# A helical minibinder on the ATP synthase epsilon chain

The starting design was an 89-residue minibinder of three helices, set against the strands and adjoining loops of its target, the ATP synthase epsilon chain from Bifidobacteriaceae. Nobody measured binding here: every structure and outcome was a computed prediction.

Target sequence: MADSDKSVMKVDIAASDRPIWSGEATYVVVPATNGAMGILPDHEPILSLLTEGKLVVTEPSGNKHSFLVRDGFVSFDSNTVTVAVEHSSQEEYGFPEEADGSPKGKA

Starting design: SLAEREVRERAKDVMRRMREAGKKNPTYGIMYRISKRLVDKALEKLEKTDDPDEKAELIETLRILLNAAEAAVRFFDRLMAALEEAANN

In silico complex, binder last:
Amino acid sequence: MADSDKSVMKVDIAASDRPIWSGEATYVVVPATNGAMGILPDHEPILSLLTEGKLVVTEPSGNKHSFLVRDGFVSFDSNTVTVAVEHSSQEEYGFPEEADGSPKGKA
Amino acid sequence: SLAEREVRERAKDVMRRMREAGKKNPTYGIMYRISKRLVDKALEKLEKTDDPDEKAELIETLRILLNAAEAAVRFFDRLMAALEEAANN
Repeated sequence: MADSDKSVMKVDIAASDRPIWSGEATYVVVPATNGAMGILPDHEPILSLLTEGKLVVTEPSGNKHSFLVRDGFVSFDSNTVTVAVEHSSQEEYGFPEEADGSPKGKA
Repeated sequence: SLAEREVRERAKDVMRRMREAGKKNPTYGIMYRISKRLVDKALEKLEKTDDPDEKAELIETLRILLNAAEAAVRFFDRLMAALEEAANN
């Protein structure tokens, strides 16, 4: 009986033309300019530029979503990760790993 | 629409504040340019789109982009306030 005690973050990722992904996460890794940086629910506020690289969201279920980002930044505040990116990687890469645990039902 | 007017007004305010932060810090200048490019493109599409579902999606896109930018502005404002307080001590 600890589900209400779990720390989760809200994640919103958007590009100029659409929301890319939104959901809950227990861990987010971003390609910050100084290297990959991990964000946990209790982290202090973050503001970081993103370089070209892989942004990874781990859902409470353990499912992971990977996005290739090019230009962007991330903010973490009030237990919410907000990402503004120039480019979405998910469509560009076609992630087979997301199909193995995907709730999307893609055929 | 009311939601459409709200995001346009918010965009003006947030982008102005972010531009001012960028004048004082090069990293915020980069974030401002990224945000401006994304927000301007989304606003342009919003003005040209007549489909209500596409409008709703673009409004949500703008809200997320502006949430990110506004969080950056708040972070900058708190940093500057802390630096001013330290300088006065």

Helices 2 and 3 made most of the interface. Binder residues Met31, Ile34, Ala68 and Ala72, with Met18 from helix 1, covered a hydrophobic patch around target Leu47, Leu49 and Phe73. Further along, binder Leu38, Thr61 and Leu65 met the region of target Ala14, Ser16 and Ala84, while binder Arg37 formed a salt bridge with target Glu86.

Each round applied one edit to the template, meaning the best design up to that point. Residues below belong to the binder unless marked as the target's.

## The middle of the binding face

Round 1 changed Leu65 to Phe in helix 3, and the edit was predicted to make binding no different. The leucine lay against target Ala14 and Ala84. The ring kept those neighbours and also reached target Ala15 and Ser16. Their small side chains apparently left room for a larger hydrophobic group, but covering more surface brought no evident advantage. The template kept Leu65.

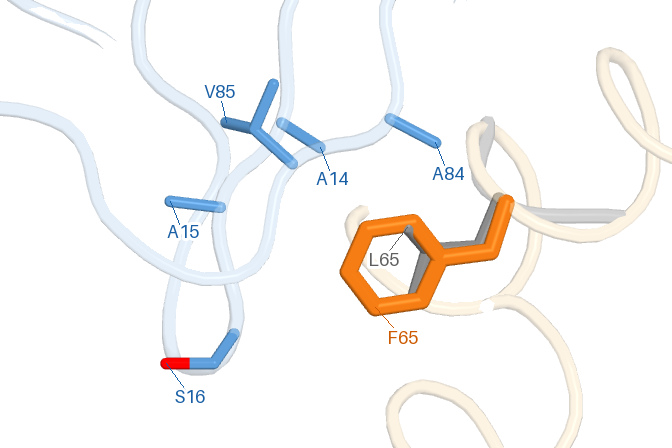
Leu65 to Phe beside target Ala14, Ala15, Ser16 and Ala84, with the old side chain gray, the new one orange and target residues blue. In every panel, a dashed line is a polar contact in that particular model; the discussion ignores those that don't recur across predictions.

Round 2 changed Met18 to Tyr in helix 1, which I'd call a predicted loser for binding the target. Methionine rested on target Phe73, whereas tyrosine only grazed it, although Ser35 now met that ring. A flexible methionine can bend around an aromatic side chain, and the rigid, polar-tipped tyrosine probably fitted the space less well. Met18 stayed.

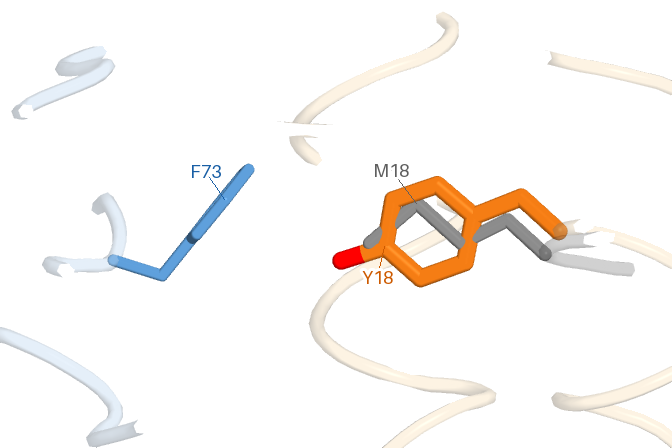
Met18 to Tyr, shown with target Phe73.

Round 3 changed Glu57 to Leu in helix 3, and the computed change in binding was essentially nil. Glutamate already leaned on target Pro19. Leucine added target Arg18, and Ile64 also came against target Pro19. The carbon stem of glutamate may have supplied all the packing this site could use, so the edit was set aside.

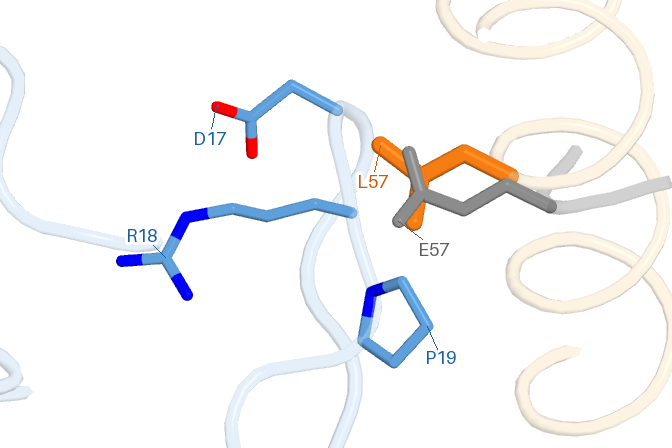
Glu57 to Leu, with target Asp17, Arg18 and Pro19.

In round 4, adding Thr61 to Leu to the binder was expected to leave binding about the same. This helix 3 threonine touched target Ser16 and Arg18, while leucine spread across target Ala14, Asp17, Arg18 and Pro19. Nearby, Ile64 gained target Pro19, but Leu65 lost target Ala84. The larger side chain seemed to redistribute the packing without improving it, and Thr61 remained.

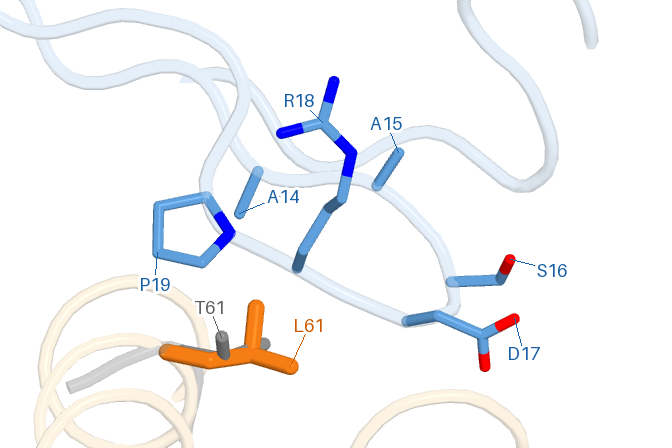
Thr61 to Leu, with the target stretch from Ala14 through Pro19.

Round 5 changed Leu38 to Met in helix 2, and I'd call it neutral for predicted binding. Leucine sat among target Ser16, Ala84, Val85 and Glu86. Methionine held all of these and added target Ala15, while Leu65 slipped away from target Ala14. The two side chains are nonpolar and similar in volume, which likely made them interchangeable here. The template kept its leucine.

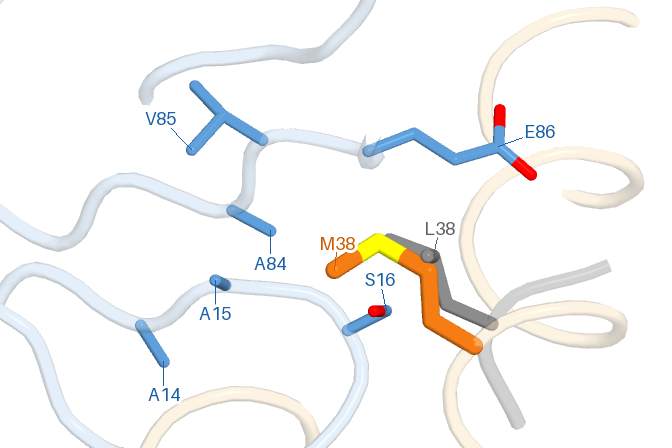
Leu38 to Met, with target Ala15, Ser16, Ala84, Val85 and Glu86.

Round 6 changed Ala72 to Gly in helix 3, and modelled binding decreased. The alanine methyl group pressed on target Leu47, but glycine only brushed target Leu47 and Ser75. A new salt bridge from Lys41 to target Glu86 and a hydrogen bond from the Ala68 backbone to target Ser75 did not compensate. Glycine removes hydrophobic surface and tends to loosen a helix, and either effect could have contributed. Ala72 was retained.

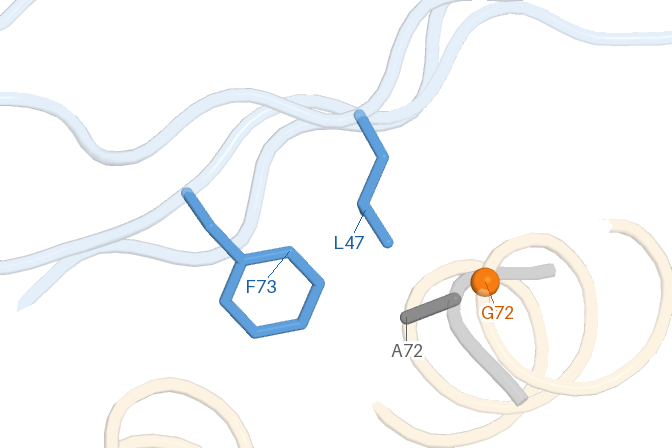
Ala72 to Gly, shown with target Leu47 and Phe73.

## The ends of helix 3 and the hydrophobic patch

Round 7 changed Glu54 to Arg near the start of helix 3, an edit predicted to make binding tighter. Glutamate had no lasting contact with the target. Arginine came close to target Arg18, a pairing of like charges that did not explain the gain. One possibility was that replacing a negative charge with a positive one suited the acidic target Asp17 next door. Arg54 entered the template.

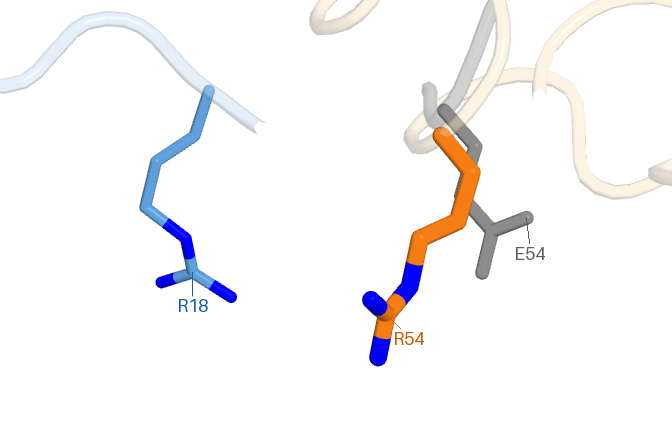
Glu54 to Arg, shown with target Arg18.

Round 8 changed Ala87 to Glu at the far end of helix 3, and on the prediction I'd call it neutral for binding. Neither side chain engaged the target in any steady way. A charge away from the interface can usually stay in water at little cost, which fitted this result. The template kept Ala87.

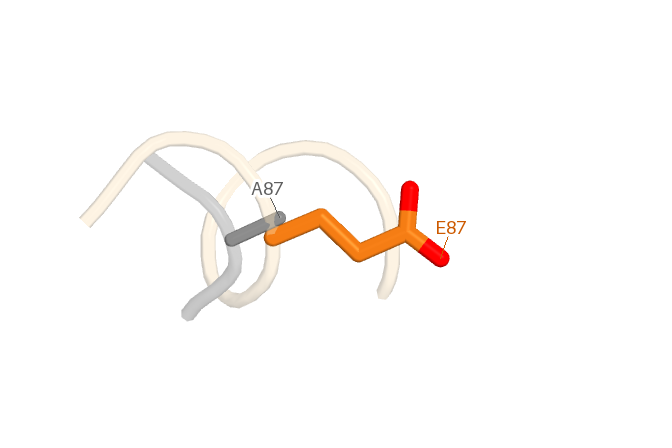
Ala87 to Glu, with no target residue near enough to be drawn.

Round 9 changed Ser35 to Ala in helix 2, with no real change in computed binding. Serine only skimmed target Phe73. Alanine settled against that ring, and so did Met18. Removing a hydroxyl beside an aromatic group makes the surface more hydrophobic, but here the difference was apparently too small to matter. Ser35 stayed.

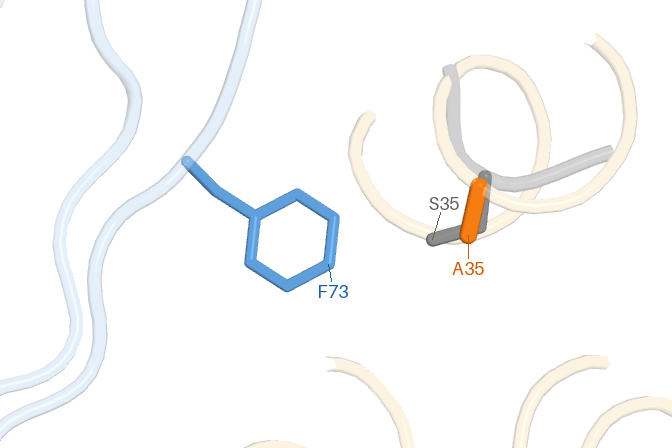
Ser35 to Ala, shown with target Phe73.

In round 10, the helix 3 edit Phe75 to Val was predicted to make binding no different. The ring spanned target Pro45, Ile46 and Leu47, of which valine reached only the proline. Meanwhile, Met18 and Ser35 gained contact with target Phe73, and Arg74 formed a salt bridge with target Asp77. Those gains may have offset the loss, or the ring may have contributed less than its size suggested. Phe75 remained.

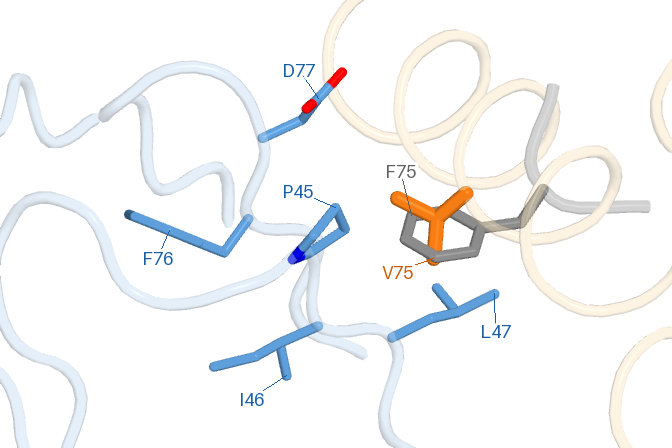
Phe75 to Val, with target Pro45, Ile46, Leu47, Phe76 and Asp77.

## The rim near target Ser16 and Leu47

Round 11 changed Lys45 to Arg in helix 2, which I'd call a predicted winner for binding the target. Lysine simply lay against target Asp17. Arginine preserved that contact and added hydrogen bonds to target Ser16, including its backbone. Both residues are positive, so the benefit probably came from geometry: the flat guanidinium group of arginine offers several donors that can address neighbouring oxygens in a loop. Arg45 joined Arg54 in the template.

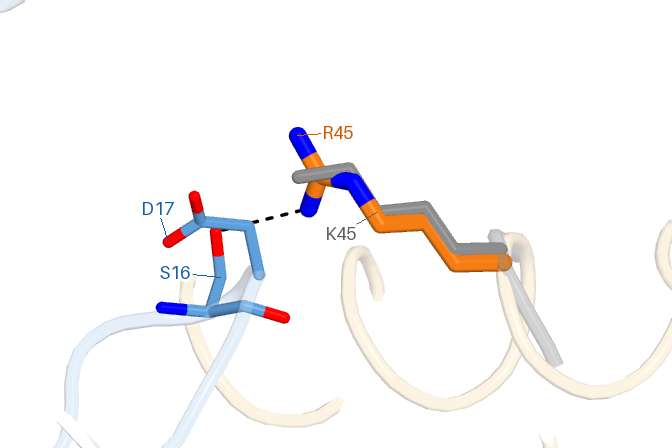
Lys45 to Arg, with target Ser16 and Asp17.

Round 12 changed Lys24 to Pro at the end of helix 1, and the predicted effect on binding was negligible. Neither residue held on to the target, but the packing shifted elsewhere. Ser35 gained target Phe73 as Met31 and Ile34 lost it, and binder Phe76 reached target Leu47. Proline often disrupts the middle of a helix, and may have been tolerated because this one was already ending. The edit was not kept.

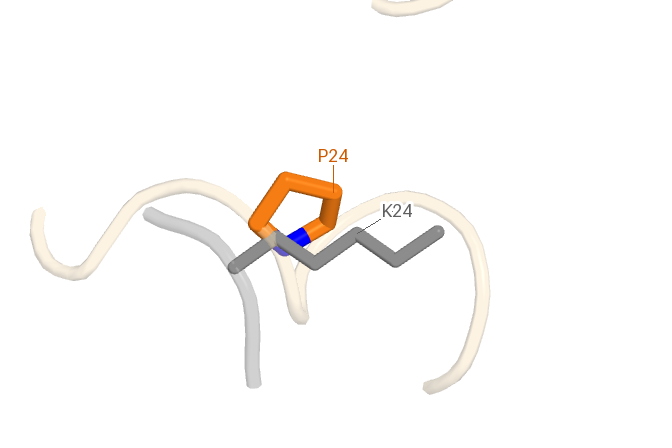
Lys24 to Pro, with no target residue close enough to appear.

In round 13, changing Tyr28 to Ile near the start of helix 2 was expected to tighten binding. Tyrosine rested on target Leu47, yet isoleucine hardly reached it, and Ile34 lost its contact with target Phe73. The contacts therefore did not account for the improvement. Isoleucine might have suited the binder's own fold better, but that was only a conjecture. Ile28 was carried forward with both arginines.

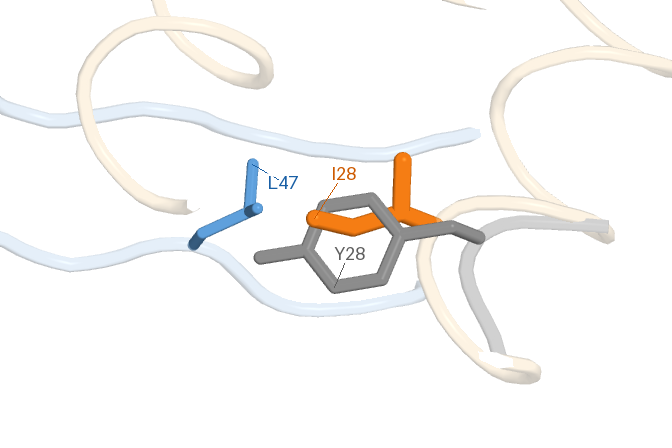
Tyr28 to Ile, shown with target Leu47.

## The face of helix 2 and its surroundings

Round 14 tried Ser35 to Ala on the updated template, and I'd call it neutral for modelled binding. As before, alanine turned a glancing contact with target Phe73 into proper packing. An edit can behave differently once other positions have changed, but the arrival of Arg45 and Ile28 did not alter this verdict. The serine was left in place.

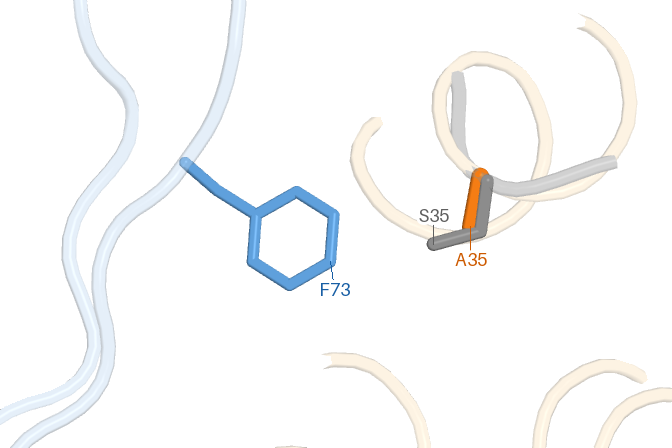
Ser35 to Ala in round 14, beside target Phe73.

Round 15 changed Glu9 to Ala in helix 1, and computed binding showed no appreciable change. The position had no steady partner on the target before or after. Elsewhere, Arg37 came to lie against target Glu86, without evident benefit. Removing this acid did not help as replacing Glu54 had, which hinted that the location of a charge mattered more than the binder's net charge. Glu9 stayed.

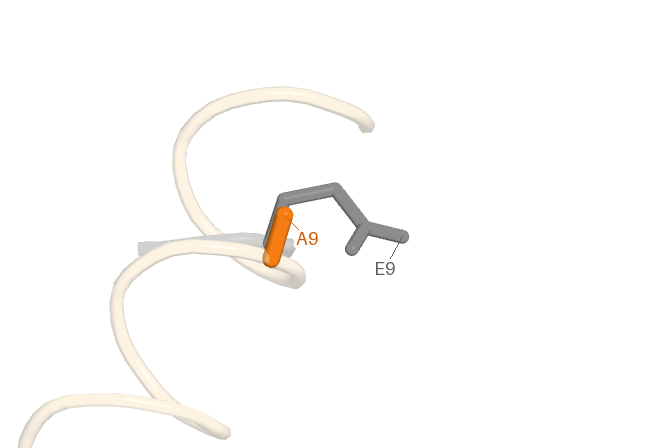
Glu9 to Ala, with no target residue within drawing distance.

In round 16, the helix 2 edit Ser35 to Lys was predicted to make binding far weaker. Lysine lay against target Phe73, which serine had only grazed. Thr27 lost target Leu49 and Ile34 lost target Gly72, although Lys41 gained a salt bridge with target Glu86. A long, charged side chain in a hydrophobic patch probably paid for shedding its water and also pushed its neighbours off the surface. The edit was dropped.

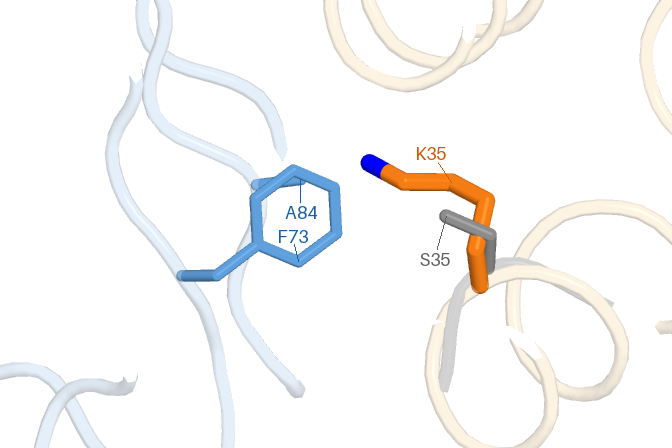
Ser35 to Lys, with target Phe73 and Ala84.

Round 17 changed Ser35 to Val, which I'd call neutral for binding as predicted. Valine made fuller contact with target Phe73 than serine did, and Arg78 reached target Pro45. Serine, alanine and valine thus fared alike at this helix 2 position. The site seemed to accept small, uncharged side chains, though the comparison could not separate the charge of lysine from its length. The template was unchanged.

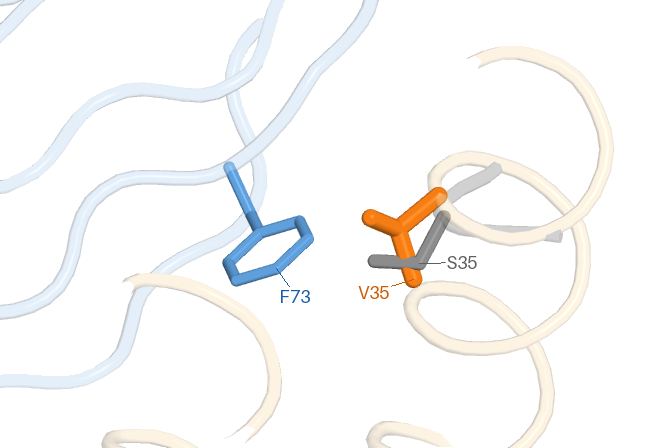
Ser35 to Val, shown with target Phe73.

Round 18 changed Lys41 to Ser in helix 2, and the modelled shift in binding was close to none. Lysine stretched along target Ser16, which the shorter serine scarcely reached. Arg45 also lost a hydrogen bond to that target residue. The result suggested that neither the lysine contact nor that particular bond was decisive, a reason for caution in crediting the round 11 gain to any one bond. Lys41 remained.

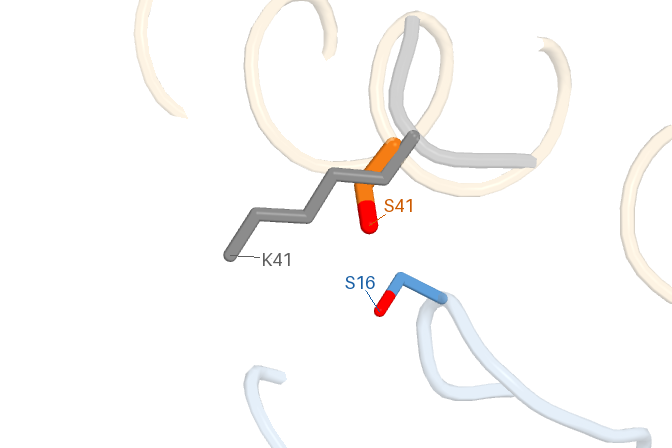
Lys41 to Ser, shown with target Ser16.

In round 19, changing Leu38 to Tyr in helix 2 was expected to weaken binding. Tyrosine kept the leucine's contacts with target Ser16, Ala84, Val85 and Glu86, and added a hydrogen bond to the backbone of target Glu86. However, Arg37 lost its salt bridge to that glutamate, and Leu58 parted from target Asp17. Since flexible methionine had been tolerated here, the likely trouble was a bulky, rigid ring disturbing the surrounding fit. Leu38 stayed.

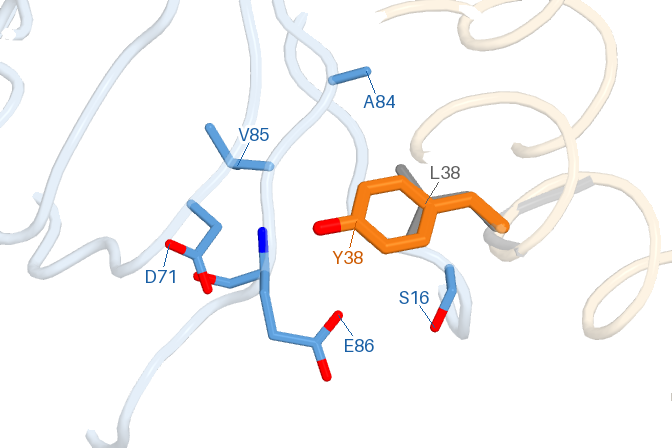
Leu38 to Tyr, with target Ser16, Asp71, Ala84, Val85 and Glu86.

## The interface as a whole

The best design of the series was the template from round 13, which combined Glu54 to Arg, Lys45 to Arg and Tyr28 to Ile. It ranked far above the start in the predictions, and its interface was modelled with confidence.

Final design: SLAEREVRERAKDVMRRMREAGKKNPTIGIMYRISKRLVDKALERLEKTDDPDRKAELIETLRILLNAAEAAVRFFDRLMAALEEAANN

In this complex, Arg45 hydrogen-bonded to target Ser16 and lay against target Asp17. Arg54 hydrogen-bonded to the backbone of target Asp17, a contact not seen in round 7 that offered a possible reason for its benefit. Further along helix 3, Arg74 and Arg78 formed salt bridges with target Asp77, although neither had been edited.

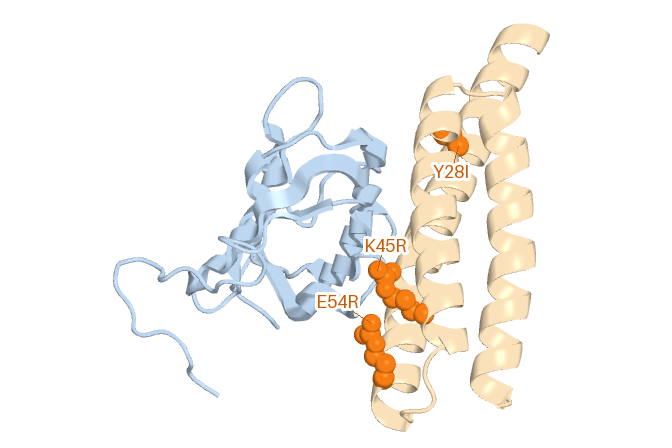
The whole final complex, with the target pale blue, the binder pale orange and the side chains that differ from the start as orange spheres.

The predictions favored a closely fitted, mostly nonpolar centre. Over target Leu47, Leu49 and Phe73, that meant flexible Met18 rather than tyrosine, the methyl group of Ala72, and a small, uncharged residue at position 35. Met31 also spanned this patch but was never varied. At its edge, isoleucine was preferred to tyrosine at position 28 for reasons the contacts left unclear. Beside target Ala84, position 38 suited leucine or methionine and position 65 took leucine or phenylalanine. Positions 57, 61 and 75 each tolerated the hydrophobic alternative tried.

At the polar rim, the predictions favored arginine at positions 45 and 54, facing the loop of target Ser16 and Asp17, in a design that kept Arg37 paired with target Glu86. They disfavored tyrosine at 18 or 38, glycine at 72 and, most strongly, lysine at 35 against target Phe73.